Minibinder variants against an AraC-family transcriptional regulator

The target was an AraC-family transcriptional regulator from Bacillota, possibly a single domain of the full protein. Its sequence was: MSVKTIENMVNWIEDNIMRNPTLTEMSNYVGYSPFYCSSKFHENVGVTFKQYISKRRLSLAAIKVKDTKVRFLDIALKYGFSSQEAFTRAFVATYGCTPNQYRKRLTNIQLYMKPNVFPVPQNETLSD

The site was mostly helical, comprising target residues L23, T24, P34, F35, S38, S39, H42, F49, K50 and Q51, along with T48 in a loop. The binder was a 64-residue minibinder that started from this sequence: GPFSDDYLEELVDAIVVHAEERTGDREKVAQARRDVLAEYRRGGIETGEHMRAAFMRALARALA

Co-folded model of the target and the binder:
Amino acid sequence: MSVKTIENMVNWIEDNIMRNPTLTEMSNYVGYSPFYCSSKFHENVGVTFKQYISKRRLSLAAIKVKDTKVRFLDIALKYGFSSQEAFTRAFVATYGCTPNQYRKRLTNIQLYMKPNVFPVPQNETLSD
Amino acid sequence: GPFSDDYLEELVDAIVVHAEERTGDREKVAQARRDVLAEYRRGGIETGEHMRAAFMRALARALA
């Protein structure tokens, strides 16, 4: 499977991140079986299809936490968490602070989500 | 084995769904699923390609 096809899978997920994308839908888009796409996505991106979506949704939610005054319950539900409590647990597990702490802080907490939301084989990602 | 639980689940689910759609035989696909998971636990499957090949062999046996 080509690097371009891997990029097409990732780009399709990003374009559909809020519409409950499925592995079957992505596989139809790129023209391969769901099994082959799952295998090659994991081998090249470093996480499963479902894990990638979860990590990206949490990162997008973190941006909303920082950049808006939207209620944390509304952010949690929008980004696919069953409750504010589930959202807070995932947020703390990932970032080491609560959404409320993050929203109230200036710049002391670095966002770790940006550079490696696409974990690619190291010899193929020599920028930065 | 060499797969995380999440990855094993995702791979197996993907091939089972496809096989059910292609064959229409949930019982034989379920048998193939059990067989490939047993082979995985015995250490005979180390890659996604090994998993797919093992499942297709198990399905062919079940459908015979």

All structures and effects on binding described here were computed, not measured. In the starting model, binder helix 1 supplied most of the interface through D6, Y7, E10, L11, A14 and I15, while M51 and R52 on helix 3 lay against target F35. Each variant was made from, and compared with, the current lead, which at first was the starting design.

Computed binding went down with E10→D and A19→M, both in binder helix 1. E10 had rested against target S38 and F49, hydrogen bonding to S38 and to the backbone of F49 and K50, whereas A19 had no consistent contact. The variant could not be placed confidently on the target. Aspartate may be too short to reach those partners, although the two changes were not separated here. Neither was kept.

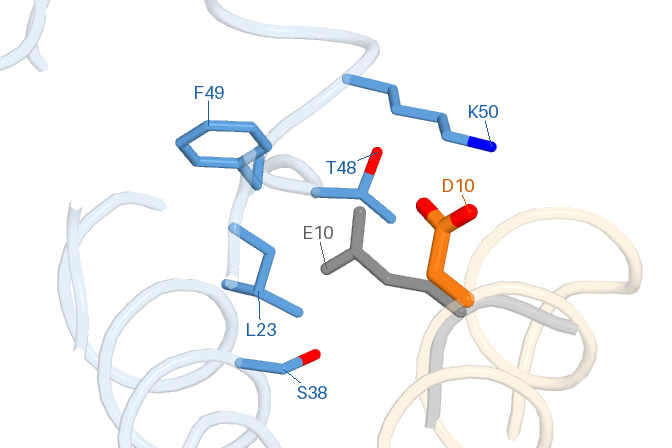
E10→D overlaid on the earlier design's pose near target S38, F49 and K50, with the old side chain in gray, the new one in orange and target residues in blue. The close-ups each come from a single predicted structure, whose polar contacts are dashed; a bond that most other predictions lack is treated as absent in the text.

The pair Y7→T and L11→M was predicted to weaken binding and was dropped. On helix 1, Y7 had covered target S39, H42 and T48, and L11 had sat against target F35 and S39. No reliable binding pose emerged. Threonine probably cannot span the surface covered by an aromatic ring, but the more flexible methionine may also have contributed.

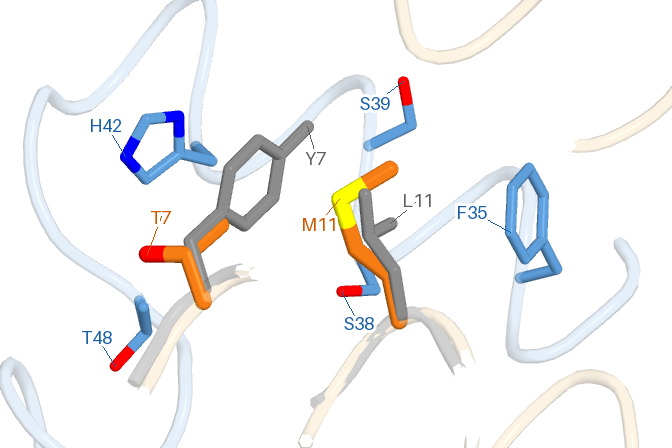
Y7→T and L11→M overlaid on the earlier pose, beside target F35, S39, H42 and T48.

H18→T, further along helix 1, was predicted to strengthen binding greatly, and this variant became the current lead. The histidine had made no stable contact with the target, and the threonine only grazed target P34. So slight a contact does not explain the gain, though a smaller side chain might let the helix settle more easily at the edge of the site.

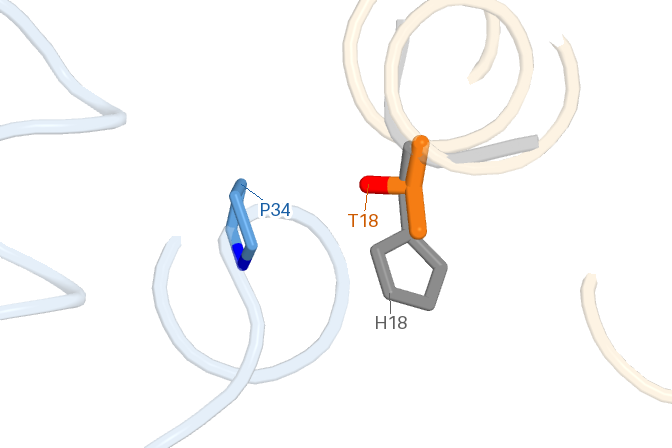
H18→T beside target P34.

Combining Y7→T with G48→E sent computed binding sharply down. The tyrosine ring that had lain on target S39, H42 and T48 was gone, and binder G48 in helix 3, which had just brushed target F35 and S39, acquired a charged side chain. The resulting pose was uncertain. Lost ring packing, crowding by the glutamate or both could have been responsible.

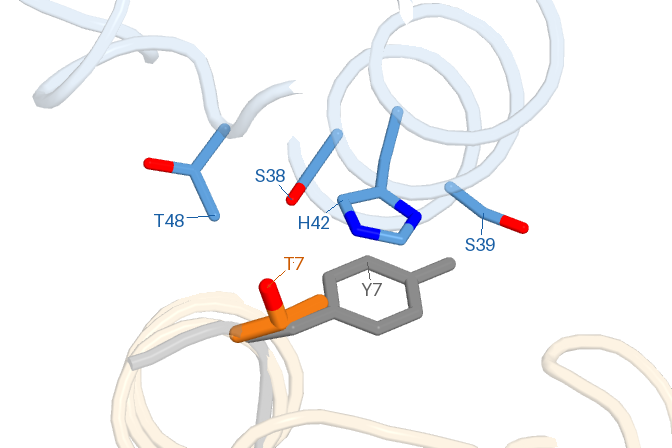
Y7→T superimposed on the earlier pose, with target S38, S39, H42 and T48.

I15→R was predicted to be strongly deleterious. The isoleucine, on helix 1, had been one of several binder side chains around target F35, and with arginine there was no confident model of the complex. A long, charged residue probably suits the nonpolar surroundings of that ring poorly.

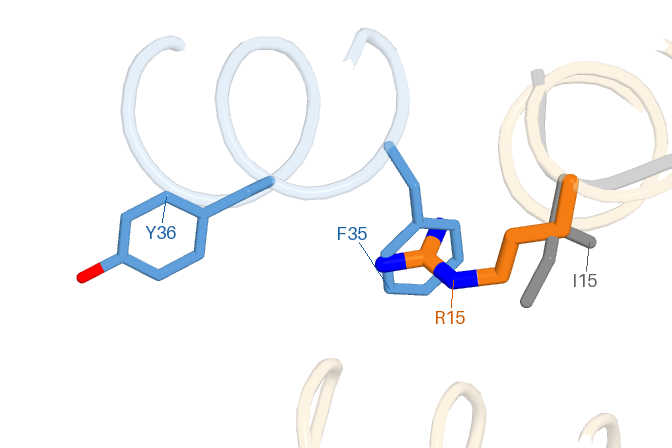
I15→R overlaid on the earlier pose, near target F35 and Y36.

On its own, Y7→E caused a large fall in computed binding. The tyrosine's contacts with target S39, H42 and T48 gave way to an arrangement that could not be modelled reliably. This isolated position 7 and suggested that the patch favors a broad ring over a narrow, charged side chain.

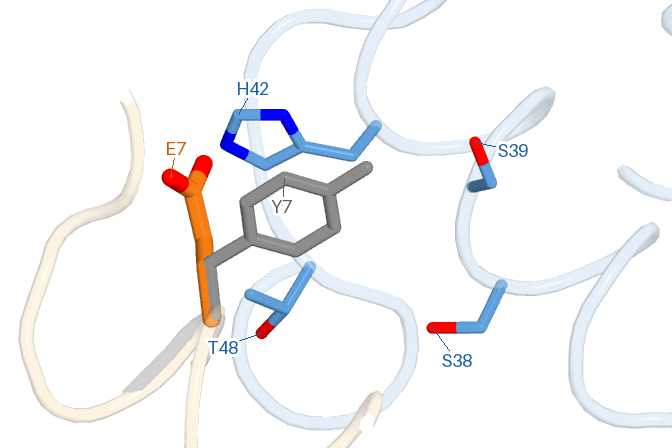
Y7→E superimposed on the earlier pose, beside target S38, S39, H42 and T48.

Y7→N together with A14→V was predicted to weaken binding greatly. Binder A14 had fitted against target P34 and F35, two helical turns from where Y7 met target H42, and the variant had no well-defined pose. Asparagine offers less packing surface than tyrosine, and a branched valine may crowd a space suited to alanine, but the effect of A14→V alone remained unknown.

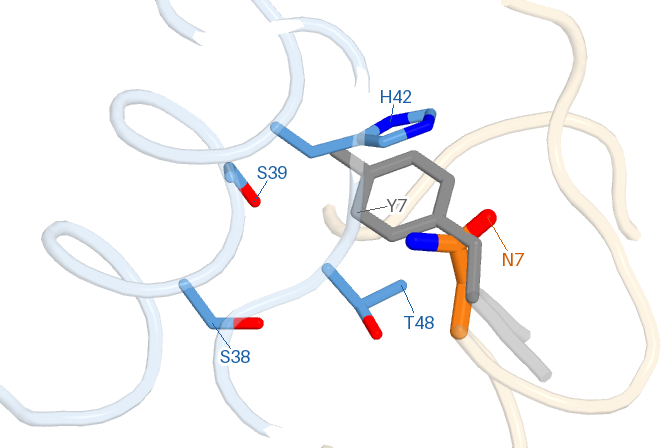
Y7→N with target S38, S39, H42 and T48.

With I15→L in helix 1 and R52→H in helix 3, computed binding went up by a large margin. Both changes joined T18 in the current lead. The two positions contacted target F35 before and after, so the gain did not come with a new partner. Leucine may fit the ring better than the beta-branched isoleucine, and histidine offers a compact aromatic face in place of a flexible, charged chain. Neither change could be credited alone.

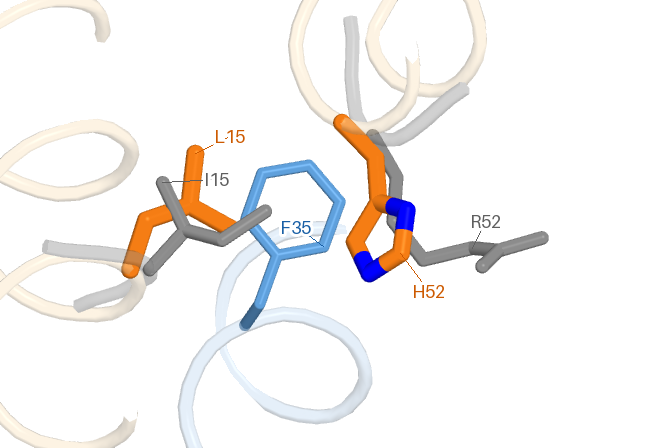
I15→L and R52→H around target F35.

Made singly in this new lead, Y7→N was predicted to be highly deleterious. Y7 had still been lying across target S39, H42 and T48, and without it the binder could not be positioned with confidence. The hydrogen-bonding ability of a small amide apparently did not make up for the ring.

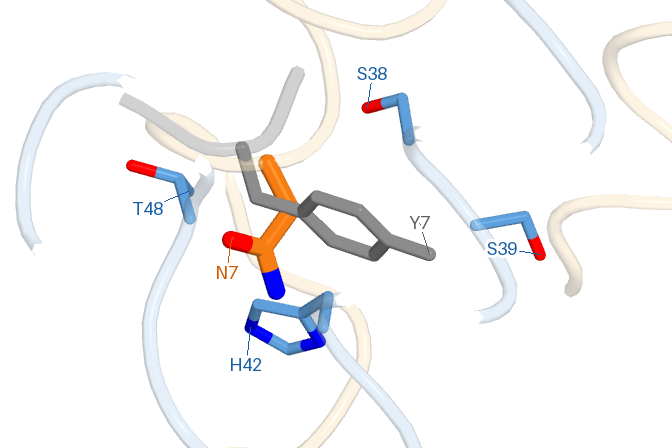
Y7→N overlaid on the earlier pose, near target S38, S39, H42 and T48.

Computed binding dropped steeply with E10→D alone. The glutamate had hydrogen bonded to target S38 and the backbone of F49 and K50, while the aspartate variant yielded no dependable pose. Because aspartate keeps the charge and is one methylene shorter, the result pointed to reach and geometry. Backbone groups have little freedom to move toward a side chain that falls short.

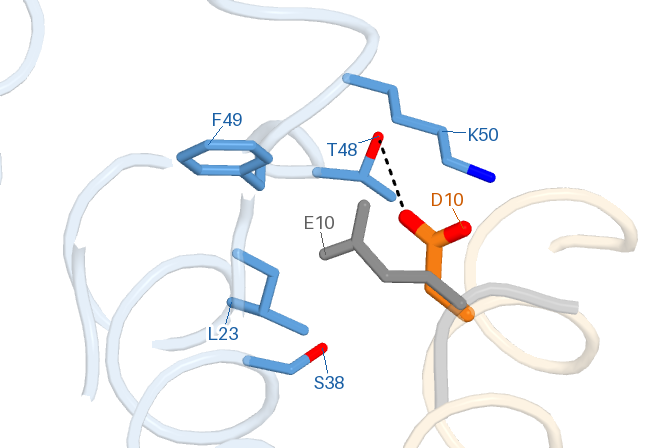
E10→D with target L23, S38, T48, F49 and K50.

Y7→R was predicted to weaken binding severely. It replaced the ring resting on target S39, H42 and T48, and left the binder's placement unresolved. Arginine is large, so size alone seemed insufficient here, and its flexibility or charge may have counted against it.

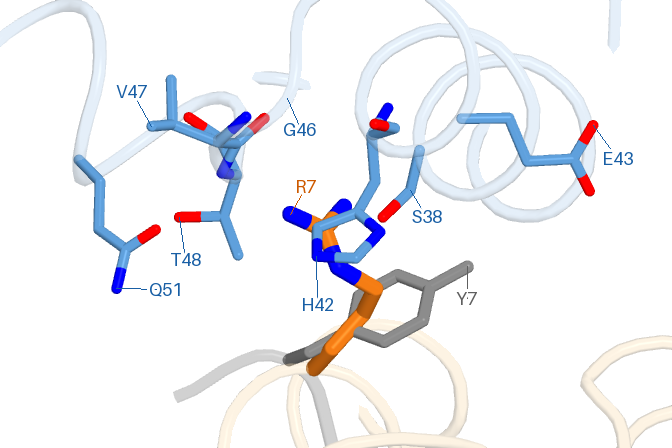
Y7→R superimposed on the earlier pose, among target residues including H42, E43, T48 and Q51.

When Y7→R was paired with L15→I, computed binding again fell far below that of the current lead. The second change restored the starting residue next to target F35, and no trustworthy pose was obtained. Losing the tyrosine had already been costly by itself, so this variant said little about leucine versus isoleucine.

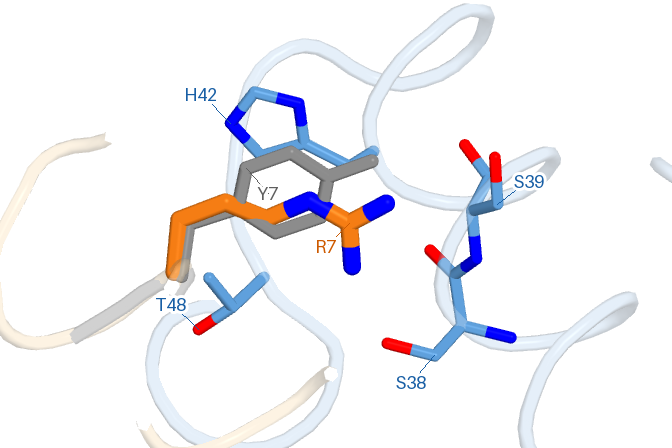
Y7→R overlaid on the earlier pose, with target S38, S39, H42 and T48.

The combination of L11→I and H52→L was predicted to be deleterious. In the current lead, L11 touched target F35, S38 and S39, but isoleucine reached only F35. Leucine at binder position 52 still met F35, as histidine had, while binder M51 lost its contact with that ring. The thinner packing could account for the decline, though it could not be assigned to either change.

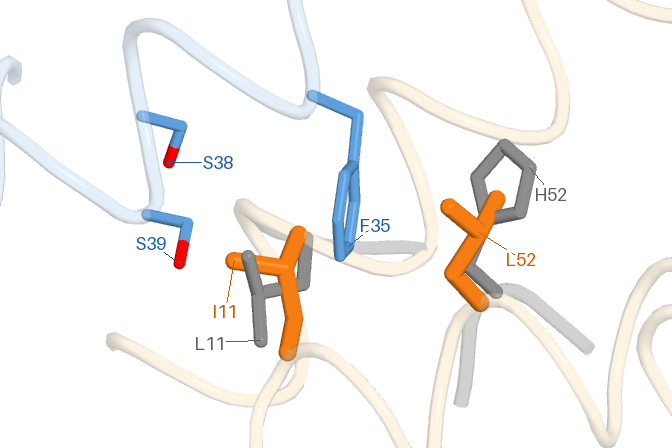
L11→I and H52→L near target F35, S38 and S39.

Introducing two phenylalanines, L15→F and H52→F, lowered computed binding greatly. Both positions stayed in contact with target F35, and binder E49 gained a salt bridge to target K40, so the contacts alone did not explain the loss. Two bulkier rings may have fitted poorly in the already well-filled space around F35.

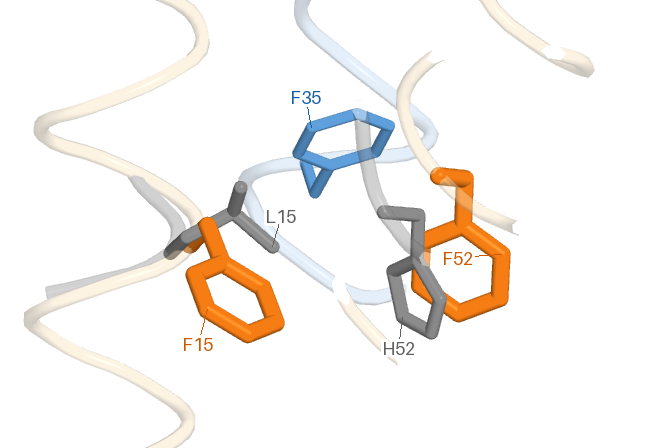
L15→F and H52→F around target F35.

E10→Q with T18→M was predicted to weaken binding by a wide margin. E10 had held target S38 and the F49 and K50 backbone, T18 had lightly touched target P34, and the variant's pose was uncertain. Glutamine has the length of glutamate but lacks its charge and one acceptor oxygen, while methionine returns bulk to position 18. Either could have mattered.

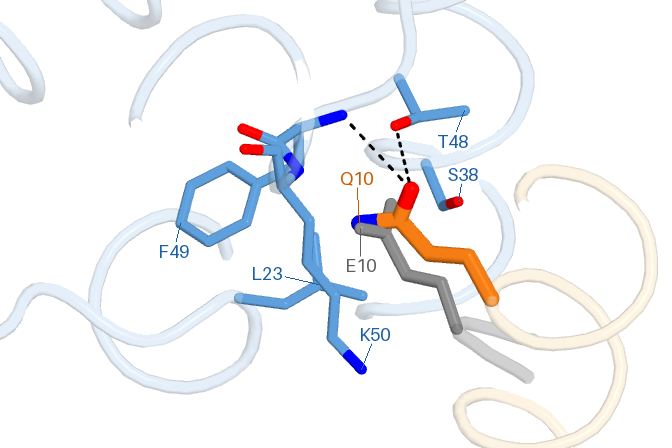
E10→Q beside target L23, S38, T48, F49 and K50.

A large drop in computed binding followed L11→S. Serine still touched target F35 but gave up the leucine's contacts with target S38 and S39, and binder E10 no longer packed against S38. A small polar residue probably left the middle of the interface underfilled and its neighbor less well supported.

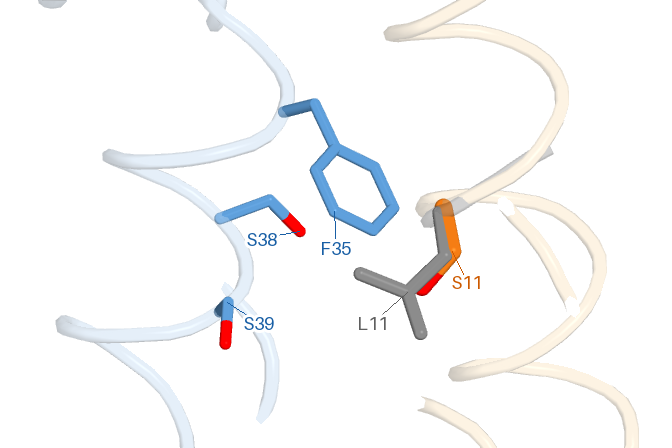
L11→S with target F35, S38 and S39.

The best design overall carried H18→T, I15→L and R52→H. It had a confidently modelled interface and was predicted to bind far better than the start. Its sequence was: GPFSDDYLEELVDALVVTAEERTGDREKVAQARRDVLAEYRRGGIETGEHMHAAFMRALARALA

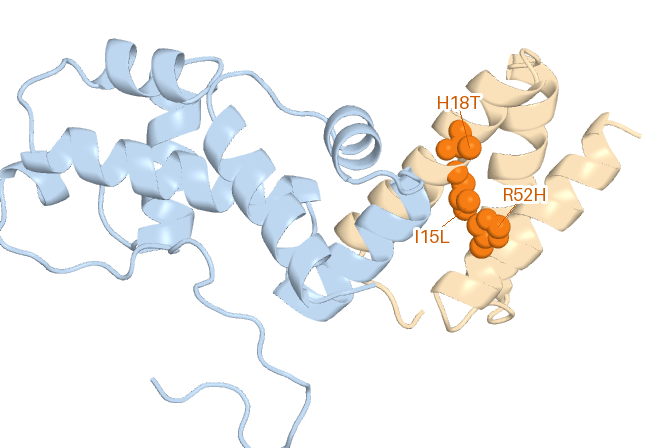
The final complex, with the target in pale blue, the binder in pale orange and the side chains that differ from the start as orange spheres.

The predictions favored a binder that surrounded target F35 with closely fitting, largely nonpolar side chains: L11, A14 and L15 from helix 1, and M51 and H52 from helix 3. Leucine at position 11 also reached target S38 and S39, and L15 and H52 were favored as a pair. Beside this cluster, the preferred residues were tyrosine at binder position 7, covering target S39, H42 and T48, and glutamate at position 10, reaching target S38 and the backbone of F49 and K50. Binder D6 added a hydrogen bond to target Q51 but was never varied. At position 18, on the rim near target P34, the smaller threonine was preferred to histidine.

The predictions argued against replacing binder Y7 with small polar or charged residues, shortening E10, putting serine at position 11 or arginine at position 15, and placing phenylalanines at both 15 and 52. Even substitutions within a chemical class could be costly in the models, which suggested that side-chain length and shape matter at this site as well as polarity.